The surface this binder covers has three parts: an acidic helix, a short strand with an exposed valine, and a loop carrying more negative charge. It belongs to a HicB-like antitoxin domain-containing protein from Acidobacteriota, and the binder is an antibody Fv.

Target sequence: MKSVRKNRNGRVRKPEVPVTIGKYTFNVIITPNDPDGYLVTCPALPGLVTQGDTLEEAREMAADALACHLESMIEDGLPIPDDLTFITPVSVKVA

Starting design: VH: EVQLQQSGPELEKPGASVKISCKASGYTFTNYHMNWVKQSNGKSLEWIGNIYPRRDKTSYNQKFKGRATLTVDKSSSTAYMQLKSLTSEDSAVYYCARSDGKGGDMDYWGQGTTLTVSS VL: DIQMTQSPASLSASVGETVTITCRASKNIGKALAWYQQKQGKSPQLLVYNADKLAEGVPSRFSGSGSGTQFSLKINSLQPEDFGSYYCQHSIGGRATFGGGTKLEIK

Co-folded model of the target and the binder:
């Protein structure tokens, strides 16, 4: 059964079924920031940007940002995109 | 329609405490951060902190840590900011503003609450 | 933590001119930057989010640009209703910091 979201201007009560069901997994990119810390971005969610002072904090901030981002998308009736990011190393020789 | 309705003007003495309310309507209160912002003399905007009601998580600007306390009443969709140990430097307009997790932009703002601290 | 330096602090321009306001972050914030307009006696209003996306109902003469540490708000063909104050703001790391503001006076 597909979940149907109605206009929040409201002739239909919000459903009592939880709006977030299941587990979502997204690839994030964590890179060193200048002068310090780690910047977090998410290719599948271009508006998601956060940071942490350590790599571990950056991972924690990524999880928090993903949760908030996805919860607000669901509230707004926006479809959750599939994460189609593929990350692979490529080695080349340069002459 | 999203609305943020703040409590009315406050007049306080130095050393007192104040608690400003912000009643939210038109959206699911627990799915968005509620921010508090100070504006002095109609000029600079200073972020005080925010609260995410779904996870009961607060973050504070270091300048206000220890003096400001952000709370929510989920049953009434109301956010509160308490500021203690008031000085004349706390005289300002205080705003509540909603933000989401998609970049933290504050898309809806309350009308502002004027606080006057006079000796 | 992350400082936002906004310039100029004040700006005077004529109706019909094009103006640009800039904002610099002390660290790379990607595109996590918003612009707000505040008219005298009113609450701030969101103009631009994610550096270059116009908020609902904002006229197309406004545009945002930039990423990383350098950002701009451009107002083409300035109108009388555009006077007021403009603020940039980041929200990275679950926090927020505003720029110092730019007062735009139309003359």
């Amino acid at each position: 059964m597909k979940s149907v979201r109605k206009n929040r201007n409201g002739r239909v009560r919000k459903p009592e079924v939880p709006v977030t069901i299941g587990k979502y997994t997204f690839n994030v990119i964590i890179t060193p920031n200048d002068p310090d810390g780690y910047l977090v971005t998410c290719p599948a969610l271009p508006g998601l940007v956060t940071q942490g002072d350590t790599l571990e904090e950056a991972r924690e901030m990524a999880a928090d940002a993903l949760a908030c981002h996805l919860e607000s998308m669901i509230e707004d009736g926006l479809p959750i995109p599939d994460d189609l990011t593929f990350i692979t190393p490529v080695s080349v020789k340069v002459a | 329609e999203v609305q943020l309705q703040q409590s009315g003007p406050e007049l306080e003495k130095p050393g007192a405490s104040v608690k400003i309310s912000c009643k939210a309507s038109g959206y699911t209160f627990t799915n968005y951060h509620m921010n508090w912002v100070k504006q002095s003399n109609g000029k600079s905007l200073e972020w005080i902190g925010n609260i995410y009601p779904r996870r009961d998580k607060t973050s504070y600007n270091q300048k206000f840590k220890g003096r400001a306390t952000l709370t929510v009443d989920k049953s009434s969709s109301t956010a509160y900011m308490q500021l203690k140990s008031l000085t004349s430097e706390d005289s300002a307009v205080y705003y509540c503003a909603r933000s989401d997790g998609k970049g933290g932009d504050m898309d809806y703002w309350g009308q502002g609450t004027t606080l006057t601290v006079s000796s | 933590d992350i400082q936002m330096t906004q310039s100029p602090a004040s700006l005077s321009a004529s109706v019909g001119e094009t103006v640009t306001i800039t904002c610099r972050a002390s660290k790379n914030i990607g595109k996590a930057l918003a612009w707000y307009q505040q008219k005298q006696g009113k609450s701030p209003q969101l103009l631009v989010y994610n550096a270059d996306k116009l908020a609902e109902g904002v006229p197309s003469r406004f545009s945002g640009s930039g990423s990383g540490t350098q950002f701009s708000l451009k107002i083409n063909s300035l109108q009388p209703e555009d006077f007021g104050s403009y603020y940039c703001q980041h929200s990275i790391g679950g926090r927020a910091t505003f720029g110092g503001g730019t007062k735009l006076e139309i003359k």

Numbering runs sequentially along each chain. Binder residues are marked VH or VL, and unmarked residues are the target's. Every structure and every change in binding described here is computed, and none has been checked by experiment.

At the start, VH faces the helix, where VH Arg54 and VH Arg55 pair with Glu71, VH Lys57 with Asp64, and VH Lys102 with Asp76. VL Ala32 and VL Ile92 rest on the strand at Val49, while VL Lys27 reaches the loop. Each round mutates the running best and is judged against it.

The short version for round 1, VH Gly101 to Ala, VL Lys27 to Glu and VL Ile29 to Val: much worse predicted binding. The lysine forms a salt bridge with Asp36, so glutamate plausibly turns attraction into repulsion. The mutant cannot be placed reliably on the target, however, and any of the three could be responsible.

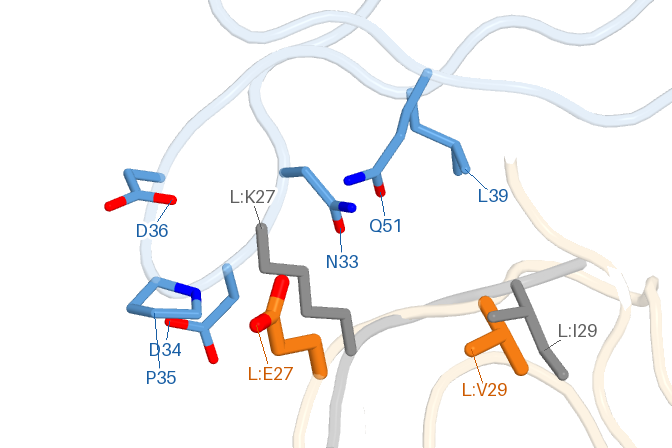
VL Lys27 to Glu and VL Ile29 to Val near Pro35, Asp36 and Leu39, with old side chains gray, new ones orange and target residues blue. Throughout, dashed lines are the polar contacts of just the one model drawn; a bond that most other predictions lack is treated as absent in the text.

Quick pass on round 2, VL Asn50 to Ser: it seems binding-neutral in the prediction. The asparagine only grazes Gly47, and the shorter serine makes no lasting contact, so little appears to be at stake. The starting design stays.

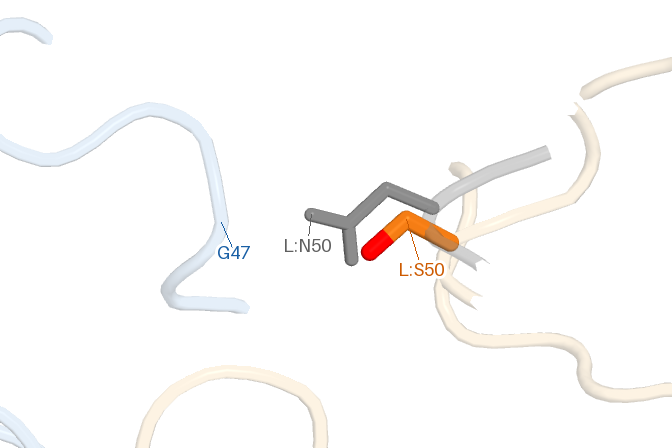
VL Asn50 to Ser beside Gly47.

In round 3, predicted binding after VH Tyr27 to Phe, VH Tyr32 to His and VL Ile92 to Leu remains comparable. The phenylalanine loses a faint contact with Glu75, and the histidine gives up a hydrogen bond to Asp76. The leucine keeps the strand contacts and adds Leu39 as the binder shifts. Gains and losses may cancel, and nothing is kept.

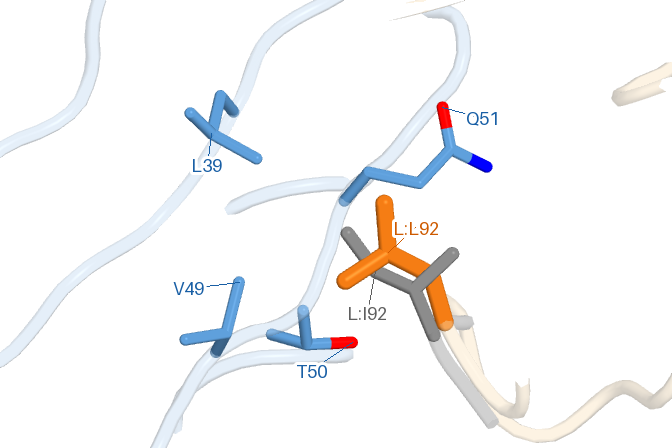
VL Ile92 to Leu near Leu39, Val49, Thr50 and Gln51.

Consider round 4: VL Ile29 to Leu, VL Ala32 to Leu and VL Ile92 to Tyr. Relative to the running best, predicted affinity is sharply lowered. Two side chains already touching Val49 grow larger, which suggests crowding, although there is no trustworthy structure to show it.

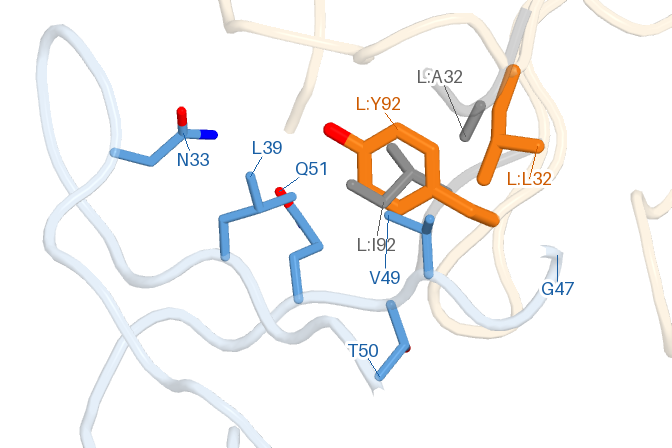
VL Ile92 to Tyr and VL Ala32 to Leu around Val49, Thr50 and Gln51.

Honestly, the VL Ile92 to Val mutant of round 5 looks like an improvement in predicted binding, and it becomes the running best. Valine, one carbon smaller, still covers Val49, Thr50 and Gln51. The binder resettles: VH Asn31 meets Ser72 and Glu75, and VH Tyr52 hydrogen-bonds to the Cys68 backbone, while VH Thr28 and VH Tyr32 lose their hold on Glu75. The benefit may lie in this new seating.

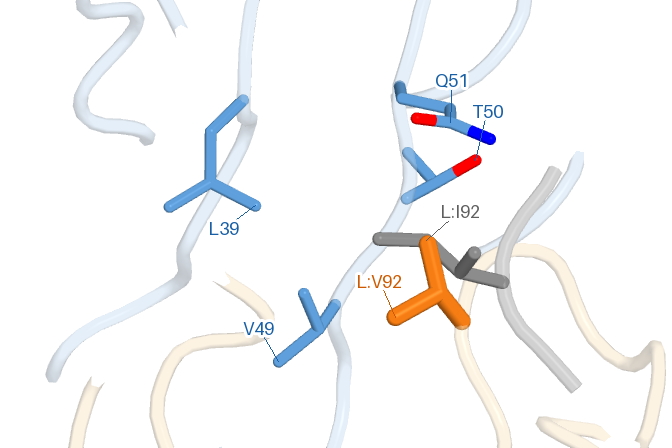
VL Ile92 to Val against Val49, Thr50 and Gln51.

Round 6 modifies the binder through VH Arg54 to Ser, VH Asp100 to Glu and VL Asn50 to Tyr, and its expected affinity falls steeply. Serine cannot replace the arginine's salt bridge, now with Glu75, whereas the other two original residues only brush the target. That loss is a reasonable suspect, but the mutant's placement is uncertain.

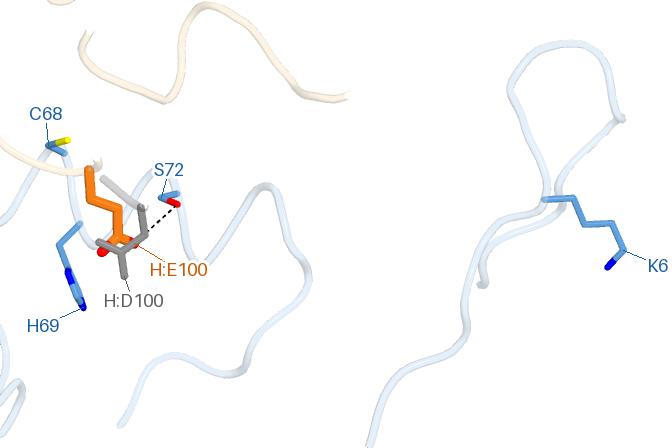
VH Asp100 to Glu near Cys68, His69 and Ser72.

The short version for round 7, VH Tyr52 to Leu, VH Arg55 to Asp and VH Gly101 to Gln: binding is predicted to be far weaker. No dependable complex emerges. Chemically, leucine lacks the hydroxyl that bonds to the Cys68 backbone, and aspartate puts a negative charge where arginine pairs with Glu71.

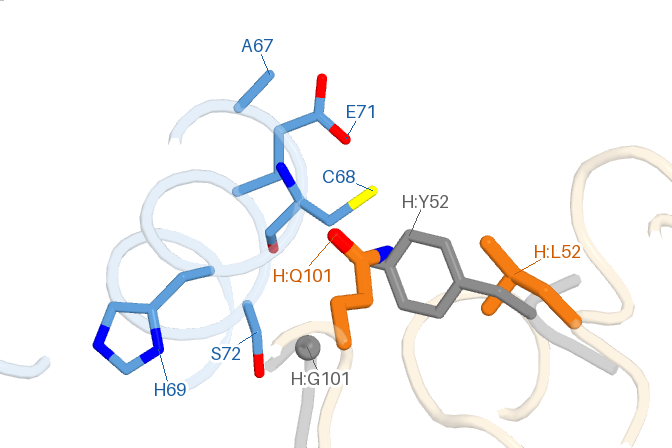
VH Gly101 to Gln and VH Tyr52 to Leu near Cys68, Glu71 and Ser72.

Quick pass on round 8, VL Lys27 to His: modelled binding seems unchanged, and the lysine stays. Histidine trades the Asp36 salt bridge for a hydrogen bond and lies along Asn33, Asp34 and Pro35, while some VH contacts with the helix lapse. A full positive charge therefore appears optional here.

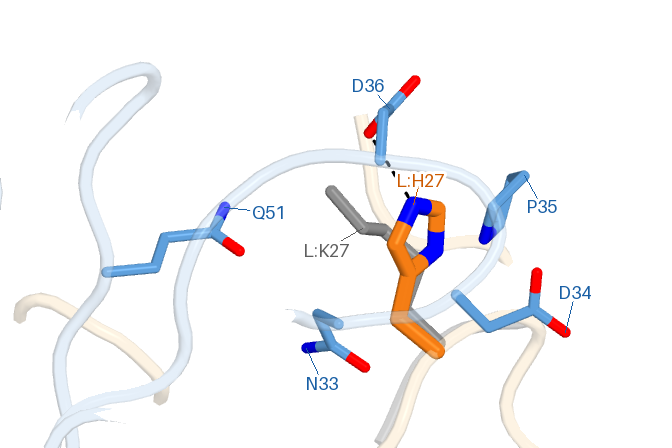
VL Lys27 to His beside Asn33, Asp34, Pro35 and Asp36.

In round 9, computed binding after VH Arg55 to Tyr and VL Val92 to Pro deteriorates badly. Tyrosine cannot form the salt bridge to Glu71, and proline constrains a backbone that lies against the strand. Either could matter, and the structure is too uncertain to separate them.

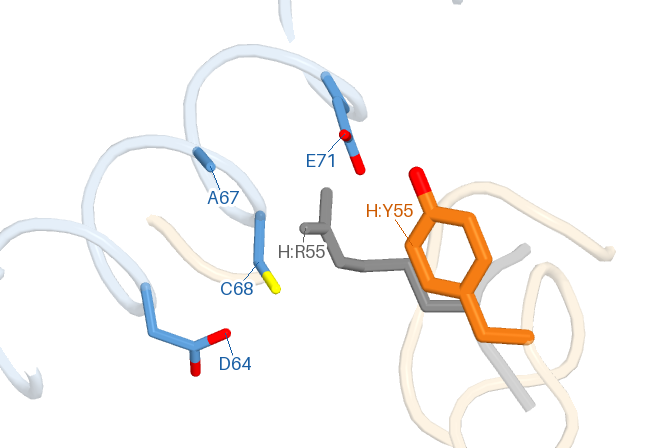
VH Arg55 to Tyr near Asp64, Cys68 and Glu71, with the variant laid onto the earlier design's pose.

Consider round 10: VH Asn31 to Leu, VH Gly101 to Glu and VL Ile29 to Leu. Predicted affinity is greatly lowered, with no clear binding arrangement. Leucine replaces a polar side chain lying against Ser72 and Glu75, and glutamate brings negative charge toward an acidic helix. Both are plausible costs, though neither is isolated.

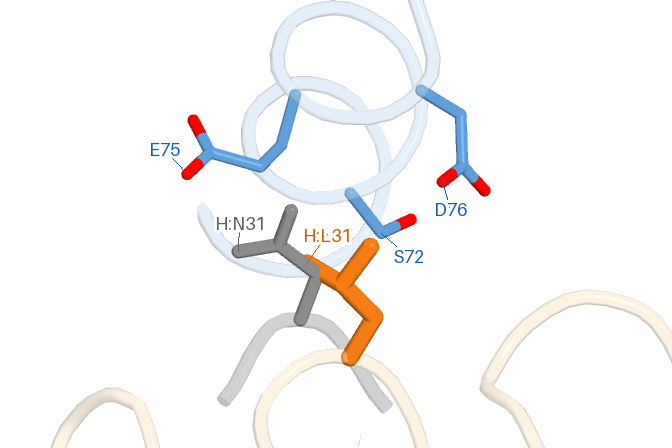
VH Asn31 to Leu near Ser72, Glu75 and Asp76.

Honestly, the round 11 mutant, with VH Gly101 to Arg, VL Asn28 to Gln and VL Ile29 to Leu, looks like a step backward in predicted binding. The arginine packs against Ser72 and gains a salt bridge to Asp76. The glutamine keeps the backbone bond to Asn33 but leaves Leu39, and VH Tyr52 loses its bond to Cys68. An attractive new contact does not guarantee a better interface overall.

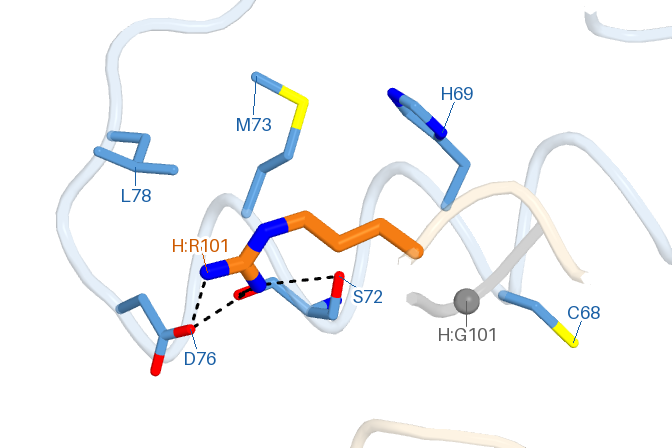
VH Gly101 to Arg near Ser72, Met73 and Asp76.

Round 12 modifies the binder through VL Ala32 to Val alone, and its computed affinity falls a long way. Both side chains touch Val49, but with valine the binder moves, and VH Asn31 loses Ser72 while VH Tyr52 loses its Cys68 hydrogen bond. Extra bulk at the strand seems to disturb the fit at the helix, and the leucine of round 4 is consistent with a size limit here.

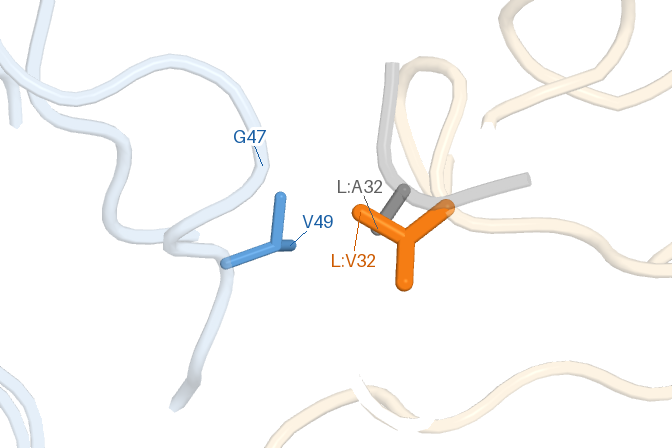
VL Ala32 to Val beside Gly47 and Val49.

The short version for round 13, VH Tyr108 to Arg and VL Val92 to Pro: much poorer expected binding. The tyrosine has no stable target contact, whereas the valine covers the strand. Suspicion falls on proline, shared with round 9, but it is not tested alone and this complex cannot be modelled reliably.

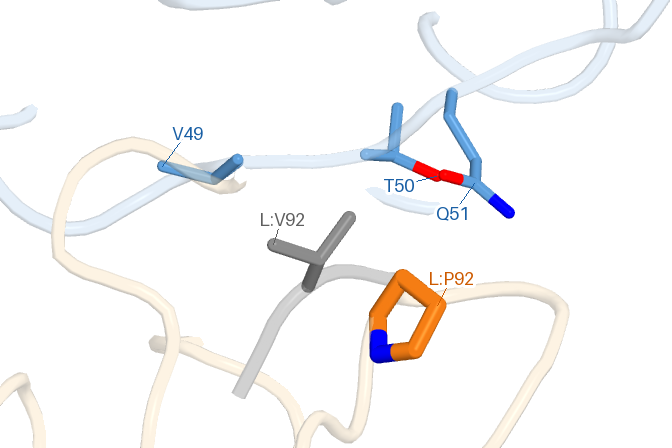
VL Val92 to Pro against Val49, Thr50 and Gln51.

Quick pass on round 14, VH Lys102 to Leu and VL Gly30 to Ala: the pair seems to help predicted binding, and both are carried forward. By now the lysine lies against Gly47, Leu48 and His69 without its original salt bridge. Leucine makes the same contacts, perhaps avoiding the cost of burying a charge, while alanine adds a methyl against Val49. Either or both may contribute.

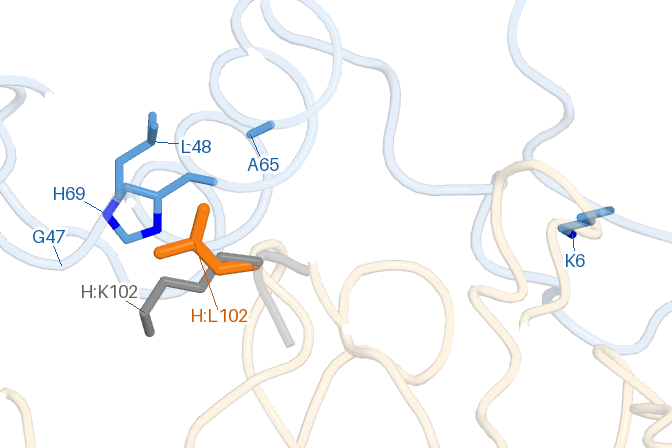
VH Lys102 to Leu near Gly47, Leu48 and His69.

In round 15, modelled binding after VH Gly101 to Leu, VH Asp105 to Gly and VL Lys31 to Asp improves, and all three join the running best. Leucine presses against Cys68, where glycine only skims the helix. VH position 105 stays clear of the target, and the new aspartate just reaches Val49. The binder also shifts, adding hydrogen bonds from VH Thr28 to Asp76 and from VH Asn31 to the Ser72 backbone.

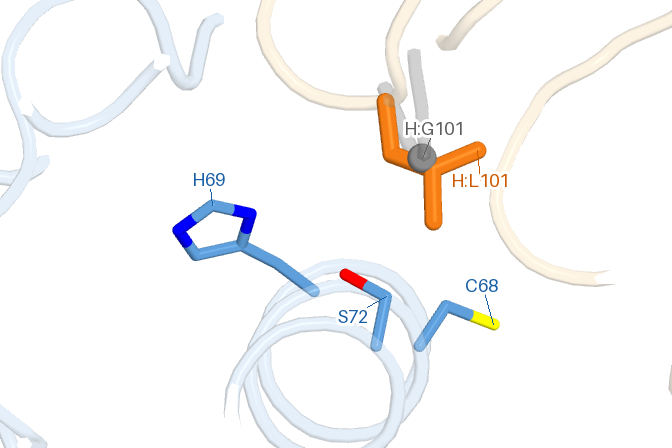
VH Gly101 to Leu near Cys68, His69 and Ser72, with the old binder laid onto the new pose.

Consider round 16: VH Tyr32 to Arg and VL Ala96 to Ser. Predicted affinity is raised, and both are kept. The tyrosine has drifted out of steady contact, whereas arginine forms a salt bridge with Asp76. This is the likelier cause, since neither residue at VL position 96 engages the target. As the binder adjusts, VH Asn31 replaces VH Thr28 at Asp76, and VH Tyr52 bonds to Ser72.

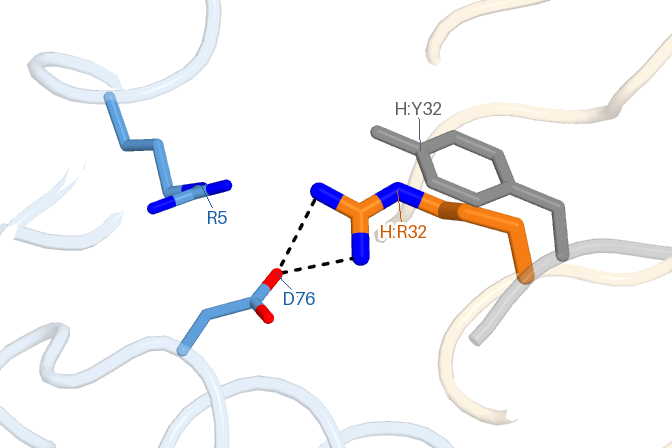
VH Tyr32 to Arg near Arg5 and Asp76.

Honestly, the VH Leu101 to Gly mutant of round 17 looks like a large step backward in expected binding. The leucine now rests on Ser72 and Met73, and glycine has no side chain to offer them. VH Asn31, VH Tyr52 and VH Leu102 lose contacts too. This single reversion isolates the leucine's value in the current design.

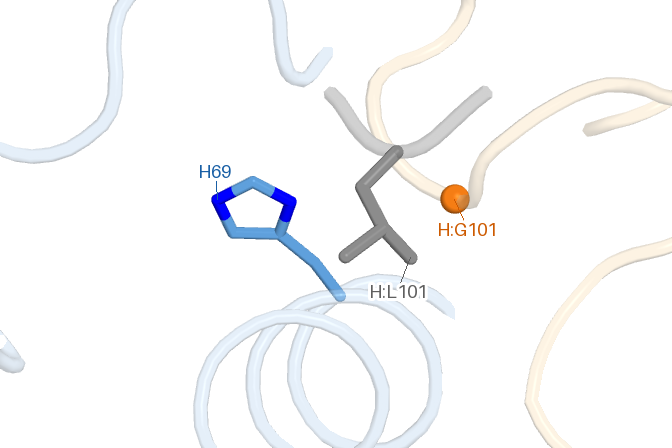
VH Leu101 to Gly near His69, with the old binder laid onto the new pose.

Round 18 modifies the binder through VH Gly104 to Ser, VL Glu56 to Asp and VL Val92 to Lys, and its predicted affinity falls heavily. The first two positions have little or no target contact. Lysine still touches Val49 and bonds to the Gly47 backbone but abandons Thr50 and Gln51, and in the shifted complex VH Tyr52 loses its bonds to Cys68 and Ser72. A long, charged side chain probably fits this site poorly.

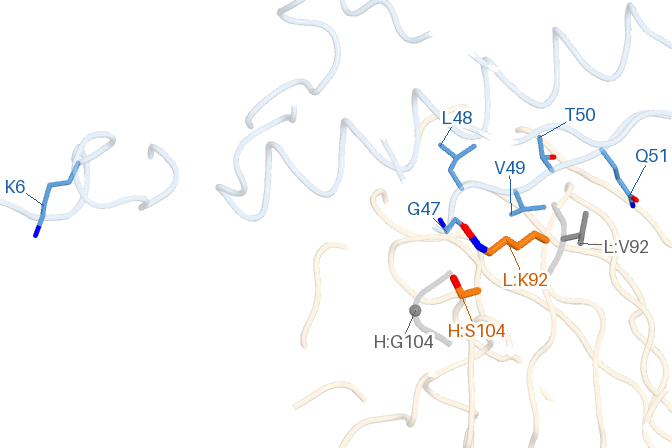
VL Val92 to Lys and VH Gly104 to Ser near Gly47, Val49, Thr50 and Gln51.

The overall best is the design from round 16, predicted to bind far better than the start, with a confidently modelled interface. It carries VH Tyr32 to Arg, VH Gly101 to Leu, VH Lys102 to Leu, VH Asp105 to Gly, VL Gly30 to Ala, VL Lys31 to Asp, VL Ile92 to Val and VL Ala96 to Ser.

Final design: VH: EVQLQQSGPELEKPGASVKISCKASGYTFTNRHMNWVKQSNGKSLEWIGNIYPRRDKTSYNQKFKGRATLTVDKSSSTAYMQLKSLTSEDSAVYYCARSDLLGGGMDYWGQGTTLTVSS VL: DIQMTQSPASLSASVGETVTITCRASKNIADALAWYQQKQGKSPQLLVYNADKLAEGVPSRFSGSGSGTQFSLKINSLQPEDFGSYYCQHSVGGRSTFGGGTKLEIK

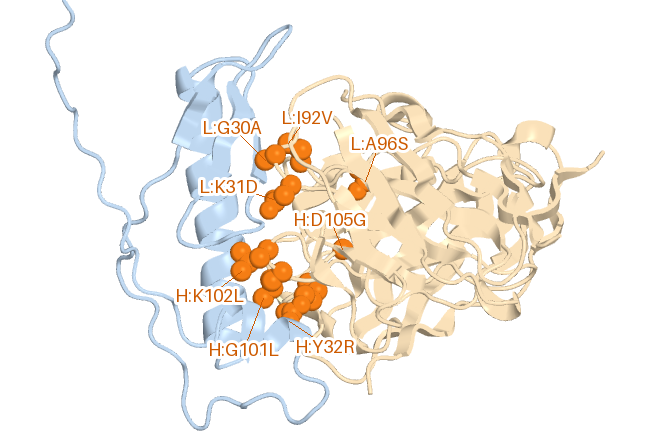
The whole final complex, with the target pale blue, the binder pale orange and side chains that differ from the start as orange spheres.

Along the helix, the predictions favor positive side chains facing the acids: VH Arg32 at Asp76, VH Arg54 and VH Arg55 at Glu71, and VH Lys57 at Asp64. Between these, VH Asn31 and VH Tyr52 supply hydrogen bonds, while VH Leu101 and VH Leu102 provide nonpolar packing around Met73. At the strand, they favor compact nonpolar residues around Val49, namely VL Ala30, VL Ala32 and VL Val92. At the loop, lysine or histidine serves at VL position 27, beside the backbone bond from VL Asn28 to Asn33.

The clearest things to avoid are extra bulk at VL position 32 and a return to glycine at VH position 101. With less certainty, because they appear only in combinations, the predictions also disfavor removing the arginines that face Glu71, adding acids near the target's acids, changing VL Ile29, and placing tyrosine, proline or lysine at VL position 92.